# Exploring a nanobody against a phage transcriptional regulator

The target is a phage transcriptional regulator from Bifidobacterium.

Target sequence: MREPMNVTATAERSGGWWAVEVPEIPGLFTQARRLDQIDAMVRDAAGMLGREVGTVTVEPRLSEQDERMLAELLDARRQASEAQSHASSLTRATVDALRAQGMTVRDVADIIGVTPQRVSTIANA

Starting nanobody, numbered sequentially along the chain: QWQLVESGGGLVQAGGSLRLSCTASGRTFSTYAMGWYRQTAGNEREWVAYILLGGPTKYADSVKGRFTISRDNAKNTVYLQMNSLKPEDTAVYYCAAERGHYFLADHPELYDSWGQGTPVTVSS

In silico complex, binder last:
């Protein structure tokens, strides 16, 4: 088979290194100091076998504890992002409502705690 | 000239331990990934363990938990500590060297050299 093959590089921490395997090429083992080096290490090793590699998908394997910790971090970031979006929506709705009552840009800014420039930007978008 | 010399094999009862050594001459180990293979008569060499130049190790499933590979680059020596030996571990054990940052376990034909091996017999 001469077509490039897409491969997965699974990487586990081992003594300050990433220990790398490629399931699609059994018996191929390599290593790297950083994740961004794995693509090149895999291509070099596969080249010794005469194998042309297409894409290399790097999959770090963390401990179950570290994966749970990462999942908690990512969930907390998602919630913060959603809260920011919600606050922005409420800010726009509040500016619109107070301006519709005839309040000046400056008064709305004082009430909601932002600059008059910010109120004007929201009202004209 | 690059030469690998295995030693430390012998006869041991099941459940016993042996420590194999592989010493290199002619070149330094520090730029080589190292591995151990074993072979019974009439069969292909079977990969046992490797240690990459940076330190990562891996073991065949049949020996995992019982064997430990290590290296001493200052002495140009690789070790295989074999514990809880079984009759199935009976074989001639060979070390192998692969230049660079990788090890290609399923391609022993690509290695620079092999020694004569060190025989290990595990009696029941």
């Amino acid at each position: 088979m001469r077509e490039p093959m897409n491969v997965t590089a699974t990487a586990e921490r081992s003594g300050g290194w990433w220990a790398v395997e490629v399931p699609e090429i059994p018996g191929l083992f390599t290593q790297a100091r950083r994740l961004d080096q794995i693509d090149a290490m895999v291509r070099d090793a596969a080249g010794m076998l005469g194998r042309e590699v297409g894409t290399v998908t790097v999959e770090p394997r963390l401990s179950e504890q570290d994966e749970r910790m990462l999942a908690e971090l990512l969930d907390a970031r998602r919630q913060a992002s959603e809260a920011q979006s919600h606050a922005s929506s409420l800010t726009r709705a509040t500016v619109d409502a107070l301006r519709a009552q005839g309040m000046t840009v400056r008064d709305v800014a004082d009430i909601i705690g932002v600059t008059p420039q910010r109120v004007s930007t929201i009202a004209n978008a | 000239q690059w030469q690998l010399v295995e030693s430390g094999g012998g006869l041991v009862q099941a459940g016993g331990s042996l420590r194999l050594s592989c010493t290199a001459s002619g070149r330094t180990f520090s730029t080589y990934a190292m591995g151990w293979y074993r072979q019974t008569a009439g069969n292909e060499r079977e990969w046992v363990a490797y240690i990459l130049l940076g330190g990562p190790t891996k073991y065949a499933d049949s020996v995992k938990g019982r064997f430990t590979i290590s290296r001493d680059n200052a002495k140009n020596t690789v070790y295989l500590q074999m514990n809880s030996l079984k009759p199935e571990d009976t074989a001639v054990y060979y070390c192998a060297a692969e230049r660079g940052h990788y090890f290609l376990a399923d391609h022993p034909e690509l290695y620079d050299s092999w020694g004569q091996g060190t025989p290990v017999t595990v009696s029941s």

Every structure here is predicted, and every judgment of binding is computed from those structures rather than measured.

## 1. What does Leu53→Ile/Phe103→Pro do to the nanobody?

Leu53 in CDR2 grazes target Gln31, while Phe103 in CDR3 shares a backbone hydrogen bond with target Phe29. The mutant scores below the starting design, which remains the parent sequence. No reliable pose emerges. Proline lacks an amide hydrogen and may disrupt the backbone pairing, though either replacement could be responsible.

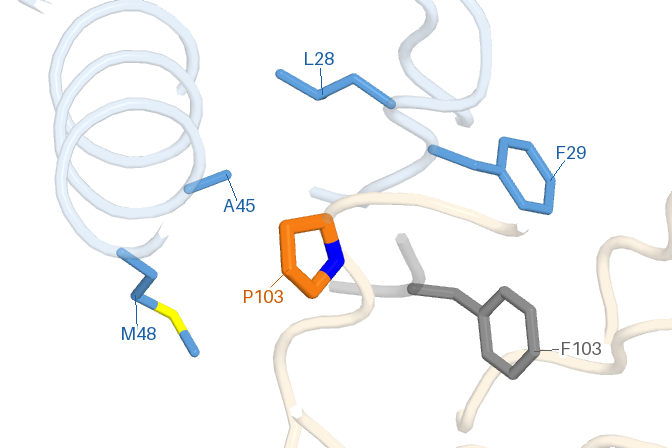
Phe103→Pro near target Leu28, Phe29, Ala45 and Met48, with the old side chain gray, the new one orange and the target blue. Each close-up shows one of several predicted models, with close polar atoms joined by dashes; the text goes by what most predictions agree on, which may be fewer bonds.

## 2. How does Asp106→Tyr/His107→Leu fare?

In CDR3, Asp106 brushes target Pro26 and Gly27, and His107 rests on target Leu49. This mutant is expected to be a weaker binder. Both positions become more hydrophobic, but the complex is too uncertain to explain the decline.

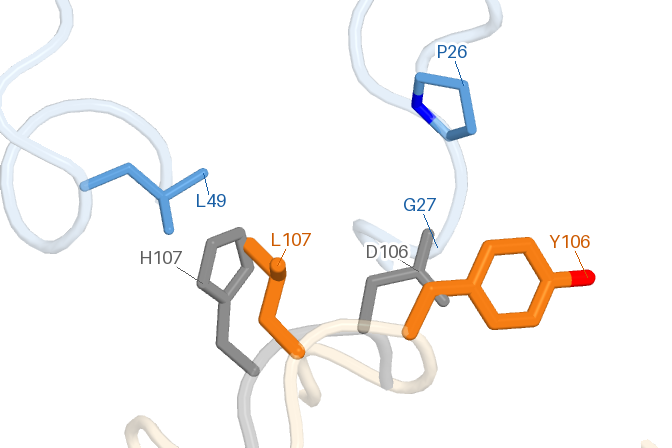
Asp106→Tyr/His107→Leu beside target Pro26, Gly27 and Leu49.

## 3. What comes of Leu52→Phe/His107→Arg?

Leu52 in CDR2 lies against target Thr30 and Gln31, and His107 against target Leu49. The mutant scores far above the parent sequence and takes its place.

Phe52 keeps leucine's contacts and adds target Ala19, Val20 and Phe29, while Arg107 stays on Leu49. Binder Trp47 now meets target Phe29. Binder Leu53 gains packing with target Trp17 and a backbone hydrogen bond to Gln31, as binder Gly54 loses its bonds to both. The broad ring probably covers the target's strands better, although arginine may share the credit.

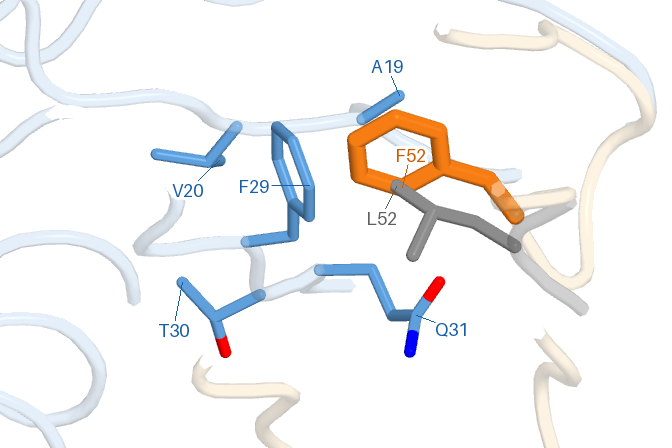
Leu52→Phe among target Ala19, Val20, Phe29, Thr30 and Gln31, with the old binder laid onto the new pose.

## 4. What does Ala105→Ser change?

Ala105 in CDR3 nestles against target Gly27, and their backbones share a hydrogen bond. A much weaker binder is expected. Serine retains the bond but loses the packing, and binder Tyr50 and Phe52 also shed contacts. This spot seems to prefer a small nonpolar group to a hydroxyl.

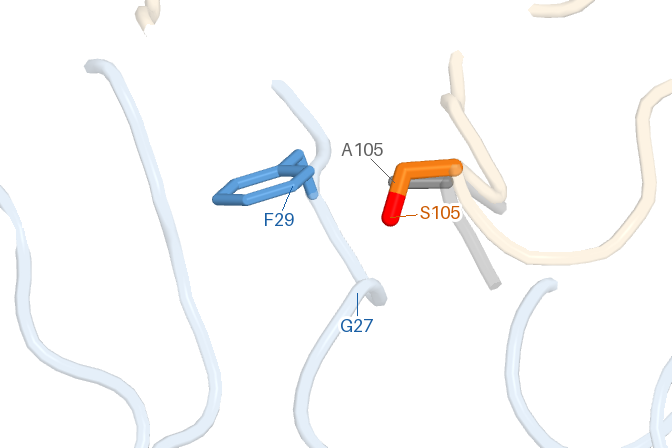
Ala105→Ser beside target Gly27 and Phe29.

## 5. What happens with Phe52→Leu/Leu53→Val?

Phe52 spans target Ala19, Val20 and Phe29 through Gln31, while Leu53 engages target Trp17 and Gln31. The pair scores far below the parent sequence. Leu52 reaches only Thr30 and Gln31, Val53 hardly meets Gln31, and binder Gly54 resumes its original hydrogen bonds. The smaller side chains apparently cover too little of the strands.

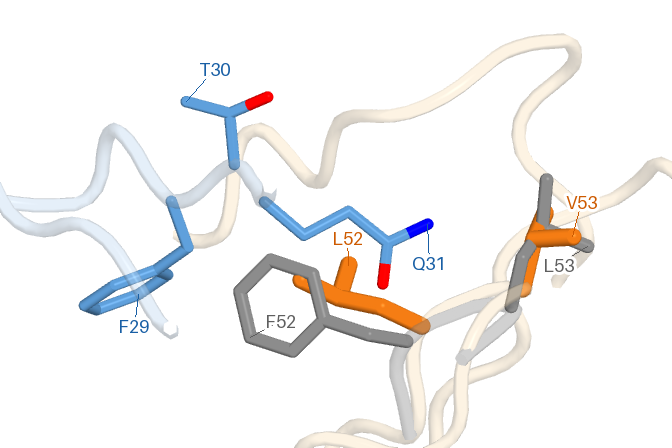
Phe52→Leu/Leu53→Val near target Phe29, Thr30 and Gln31, with the old binder laid onto the new pose.

## 6. How does Lys58→His compare?

Lys58 in CDR2 leans on target Phe29 and forms a salt bridge with target Glu21. With histidine, the nanobody is expected to be a far weaker binder, and it cannot be placed with confidence. Shorter and mostly uncharged, histidine probably cannot sustain the salt bridge.

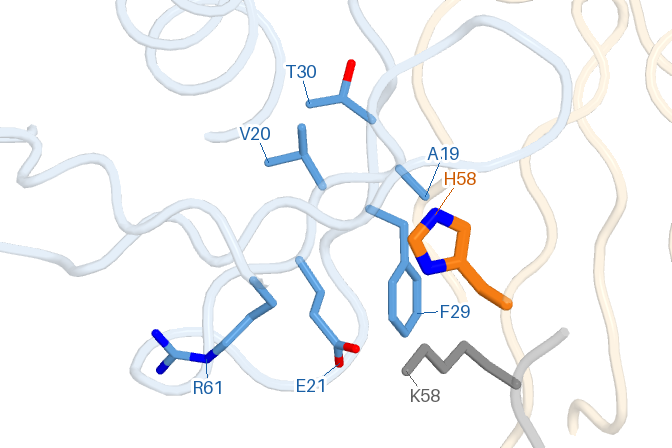
Lys58→His amid target residues including Glu21, Phe29 and Arg61.

## 7. What follows from Tyr102→Leu/Leu104→His?

In CDR3, Tyr102 contacts the target's helical Ala45 and Met48, and Leu104 contacts target Leu28 and Leu49. This mutant scores well below the parent sequence. Both positions lose those partners: Leu102 only skims target Phe29, and His104 lies against target Gly27. Polar histidine may be a poor match for the two leucines, but its effect is not isolated.

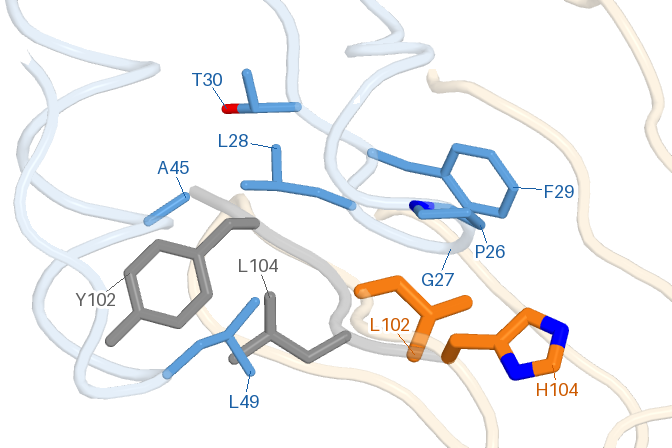
Tyr102→Leu/Leu104→His near target Gly27, Leu28, Phe29, Ala45 and Leu49.

## 8. Where does Tyr50→Leu/Arg107→Ser lead?

Tyr50 in CDR2 touches target Phe29, and Arg107 touches target Leu49. The result is expected to be a weaker binder. Leu50 still meets Phe29, but Ser107 scarcely reaches Leu49, and binder Phe52 leaves target Ala19 and Val20. The lost packing may outweigh the gains, which include a salt bridge between binder Lys58 and target Glu12.

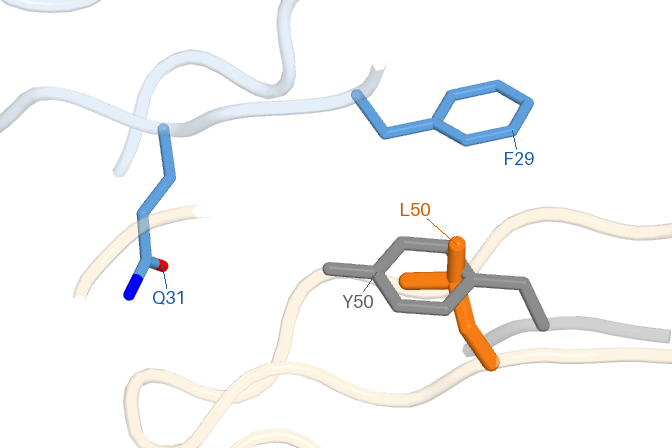
Tyr50→Leu beside target Phe29 and Gln31.

## 9. What is the effect of Tyr102→Val?

Tyr102 sits against target Ala45 and Met48. The mutant scores above the parent sequence and is carried forward. Valine keeps both contacts, while neighboring His101 gains packing with target Trp17 and Gln31 and a hydrogen bond to the latter. A compact hydrophobic group seems sufficient for the helix and may let the loop settle against the strands.

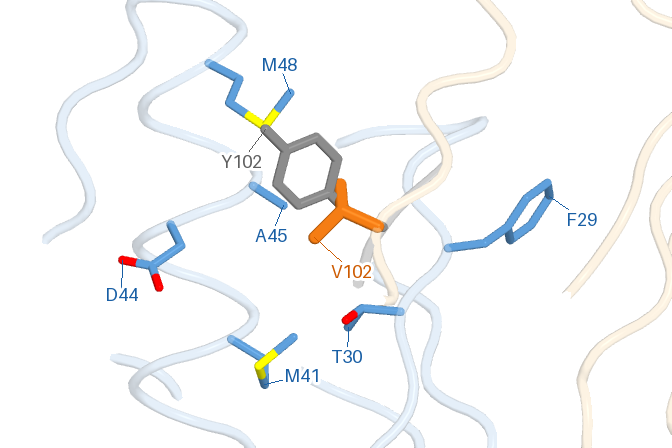
Tyr102→Val among target residues including Met41, Asp44, Ala45 and Met48.

## 10. How does Phe103→Tyr turn out?

Phe103 holds target Phe29 through both packing and a backbone hydrogen bond. Tyrosine is expected to make a much weaker binder, and no dependable pose is found. The only addition is a hydroxyl, which may be crowded or lack a partner, but there are no contacts to confirm this.

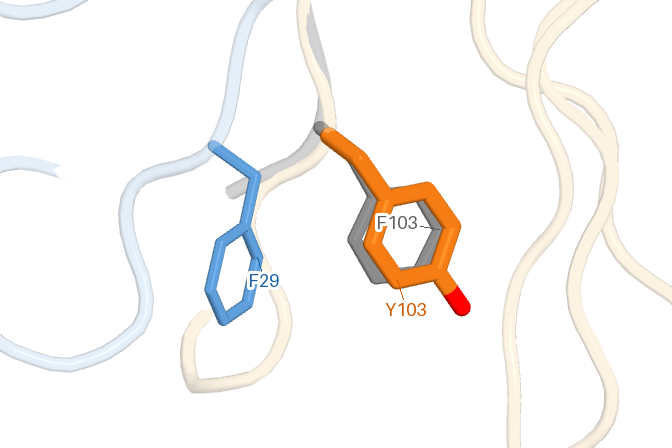
Phe103→Tyr beside target Phe29.

## 11. What about Leu104→Phe/Leu110→Phe?

Leu104 fits against target Leu28, Met48 and Leu49, while Leu110, also in CDR3, just grazes Met48. The mutant scores far below the parent sequence. Yet Phe104 keeps its partners and adds target Ala45, and Phe110 reaches Leu49. Elsewhere, binder Phe52 loses target Val20, and binder Glu98 loses its hydrogen bond to target Gln31. Extra bulk at the helix may disturb the fit along the strands.

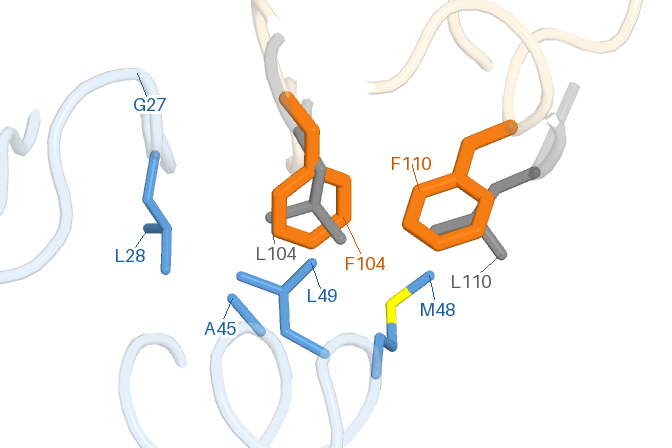
Leu104→Phe/Leu110→Phe near target Leu28, Ala45, Met48 and Leu49.

## 12. What does Gly100→Val bring?

Gly100 in CDR3 makes only glancing contact with target Met41. The mutant is expected to be a far weaker binder. Val100 finds no lasting partner, and binder Glu98 and His101 each lose a hydrogen bond to target Gln31, although binder Arg107 gains one to the backbone of target Met48. Glycine may permit a loop shape that branched valine resists.

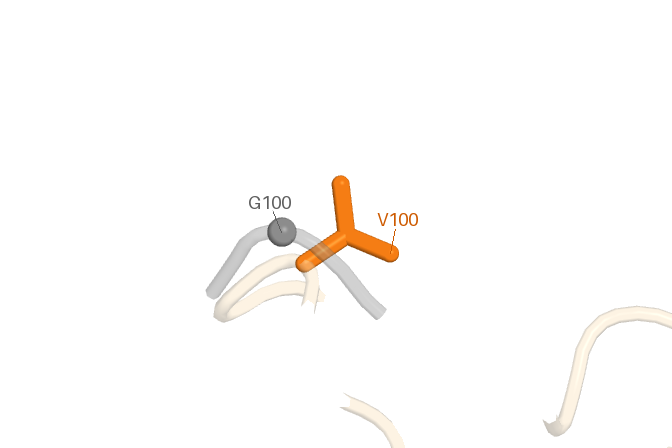
Gly100→Val, with no target residue close enough to be drawn.

## 13. How does Phe52→Leu/Leu104→Val perform?

Phe52 covers target Ala19, Val20 and Phe29, and Leu104 covers target Leu28, Met48 and Leu49. This combination scores far below the parent sequence and yields no trustworthy pose. Trimming both side chains plausibly loosens both hydrophobic patches, though their shares cannot be separated.

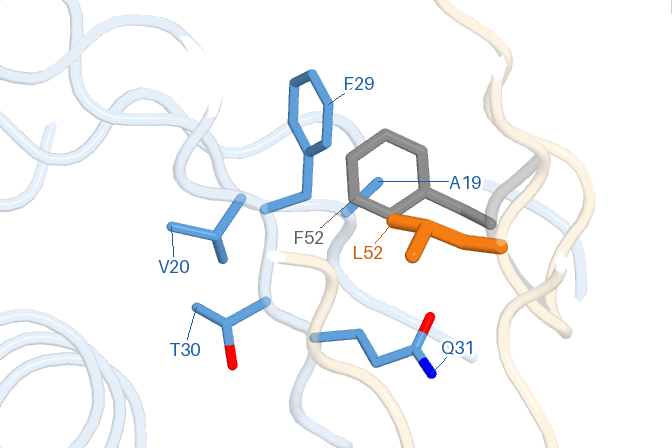
Phe52→Leu near target Ala19, Val20 and Phe29, with the mutant laid onto the parent sequence's pose.

## 14. What results from Ala105→Tyr?

Ala105 lies snugly on target Gly27, bonded backbone to backbone. The prediction is a much weaker binder whose placement is uncertain. The large ring probably does not fit so near the target's loop. Together with the serine mutant, this suggests little tolerance for anything larger or more polar than alanine.

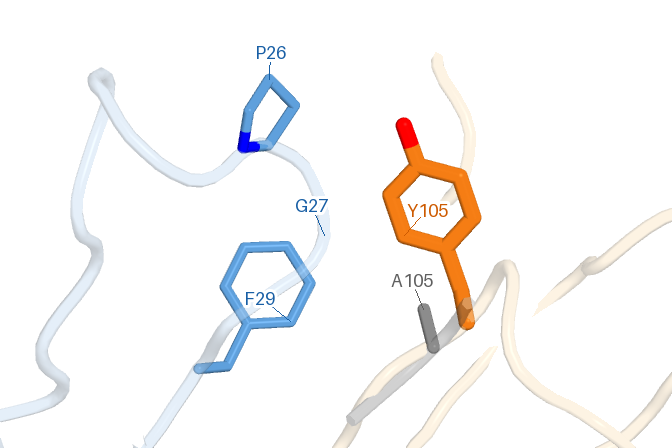
Ala105→Tyr beside target Pro26, Gly27 and Phe29.

## 15. What does Tyr50→His/His101→Val do?

Tyr50 rests on target Phe29. His101 lies against target Trp17 and Gln31 and hydrogen-bonds with target Thr30 and Gln31. The mutant scores well below the parent sequence, without a convincing pose. Valine cannot make side-chain hydrogen bonds, and histidine offers Phe29 a smaller, more polar ring, so either replacement could contribute.

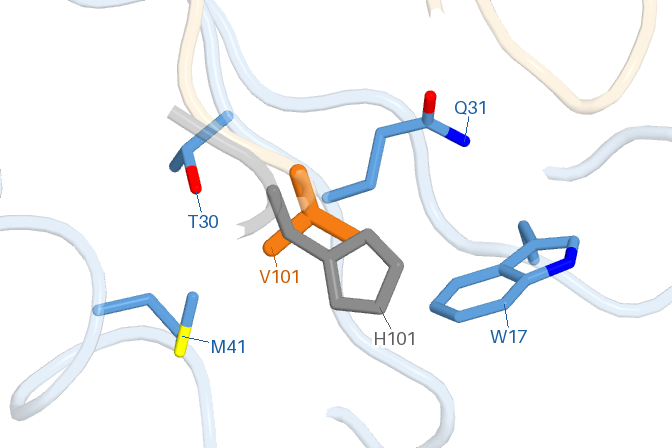
His101→Val among target Trp17, Thr30, Gln31 and Met41.

## 16. How does Phe52→Ile/Glu98→Ala play out?

Phe52 contacts target Ala19, Val20 and Phe29, while Glu98 in CDR3 hydrogen-bonds to target Gln31. A far weaker binder is expected, and the modelled complex is unreliable. Losing the flat ring, the hydrogen bond or both may account for this.

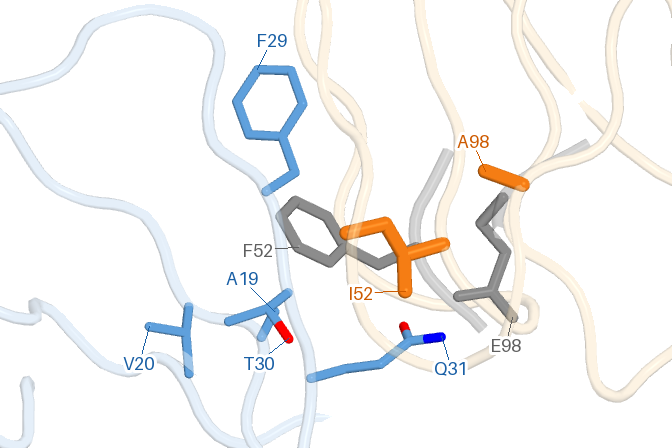
Phe52→Ile/Glu98→Ala near target Ala19, Val20, Phe29 and Gln31, with the mutant laid onto the parent sequence's pose.

## Which design comes out on top?

The best design carries Leu52→Phe/Tyr102→Val/His107→Arg. It is expected to be a much stronger binder than the starting nanobody, and its interface is predicted with moderate confidence.

Final sequence: QWQLVESGGGLVQAGGSLRLSCTASGRTFSTYAMGWYRQTAGNEREWVAYIFLGGPTKYADSVKGRFTISRDNAKNTVYLQMNSLKPEDTAVYYCAAERGHVFLADRPELYDSWGQGTPVTVSS

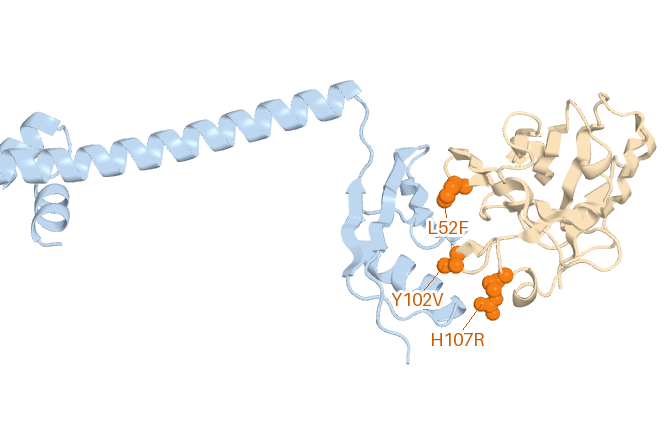
The final complex, with the target pale blue, the binder pale orange and the side chains that differ from the start as orange spheres.

## What does this target want from a binder?

Along the target's strands, the predictions favor aromatic and hydrophobic cover from CDR2: Phe52 over Ala19, Val20 and Phe29, Tyr50 on Phe29, and Leu53 on Trp17. They also favor a long, positive Lys58 opposite target Glu21, and polar Glu98 and His101 bonding to target Gln31. Of these positions, only 58 is tested alone.

In the rest of CDR3, they favor compact hydrophobic side chains, Val102 and Leu104, against the helical patch of target Ala45, Met48 and Leu49, with Arg107 alongside. Phe103 and small Ala105 pair with the backbone of target Phe29 and Gly27, and Gly100 probably shapes the loop.

The predictions argue against hydroxyls at binder positions 103 and 105, bulk at 100 and 105, and histidine at 58. Paired replacements also caution against shrinking Phe52 or altering Leu104. Added contact with the helix appears not to help when it costs the fit along the strands.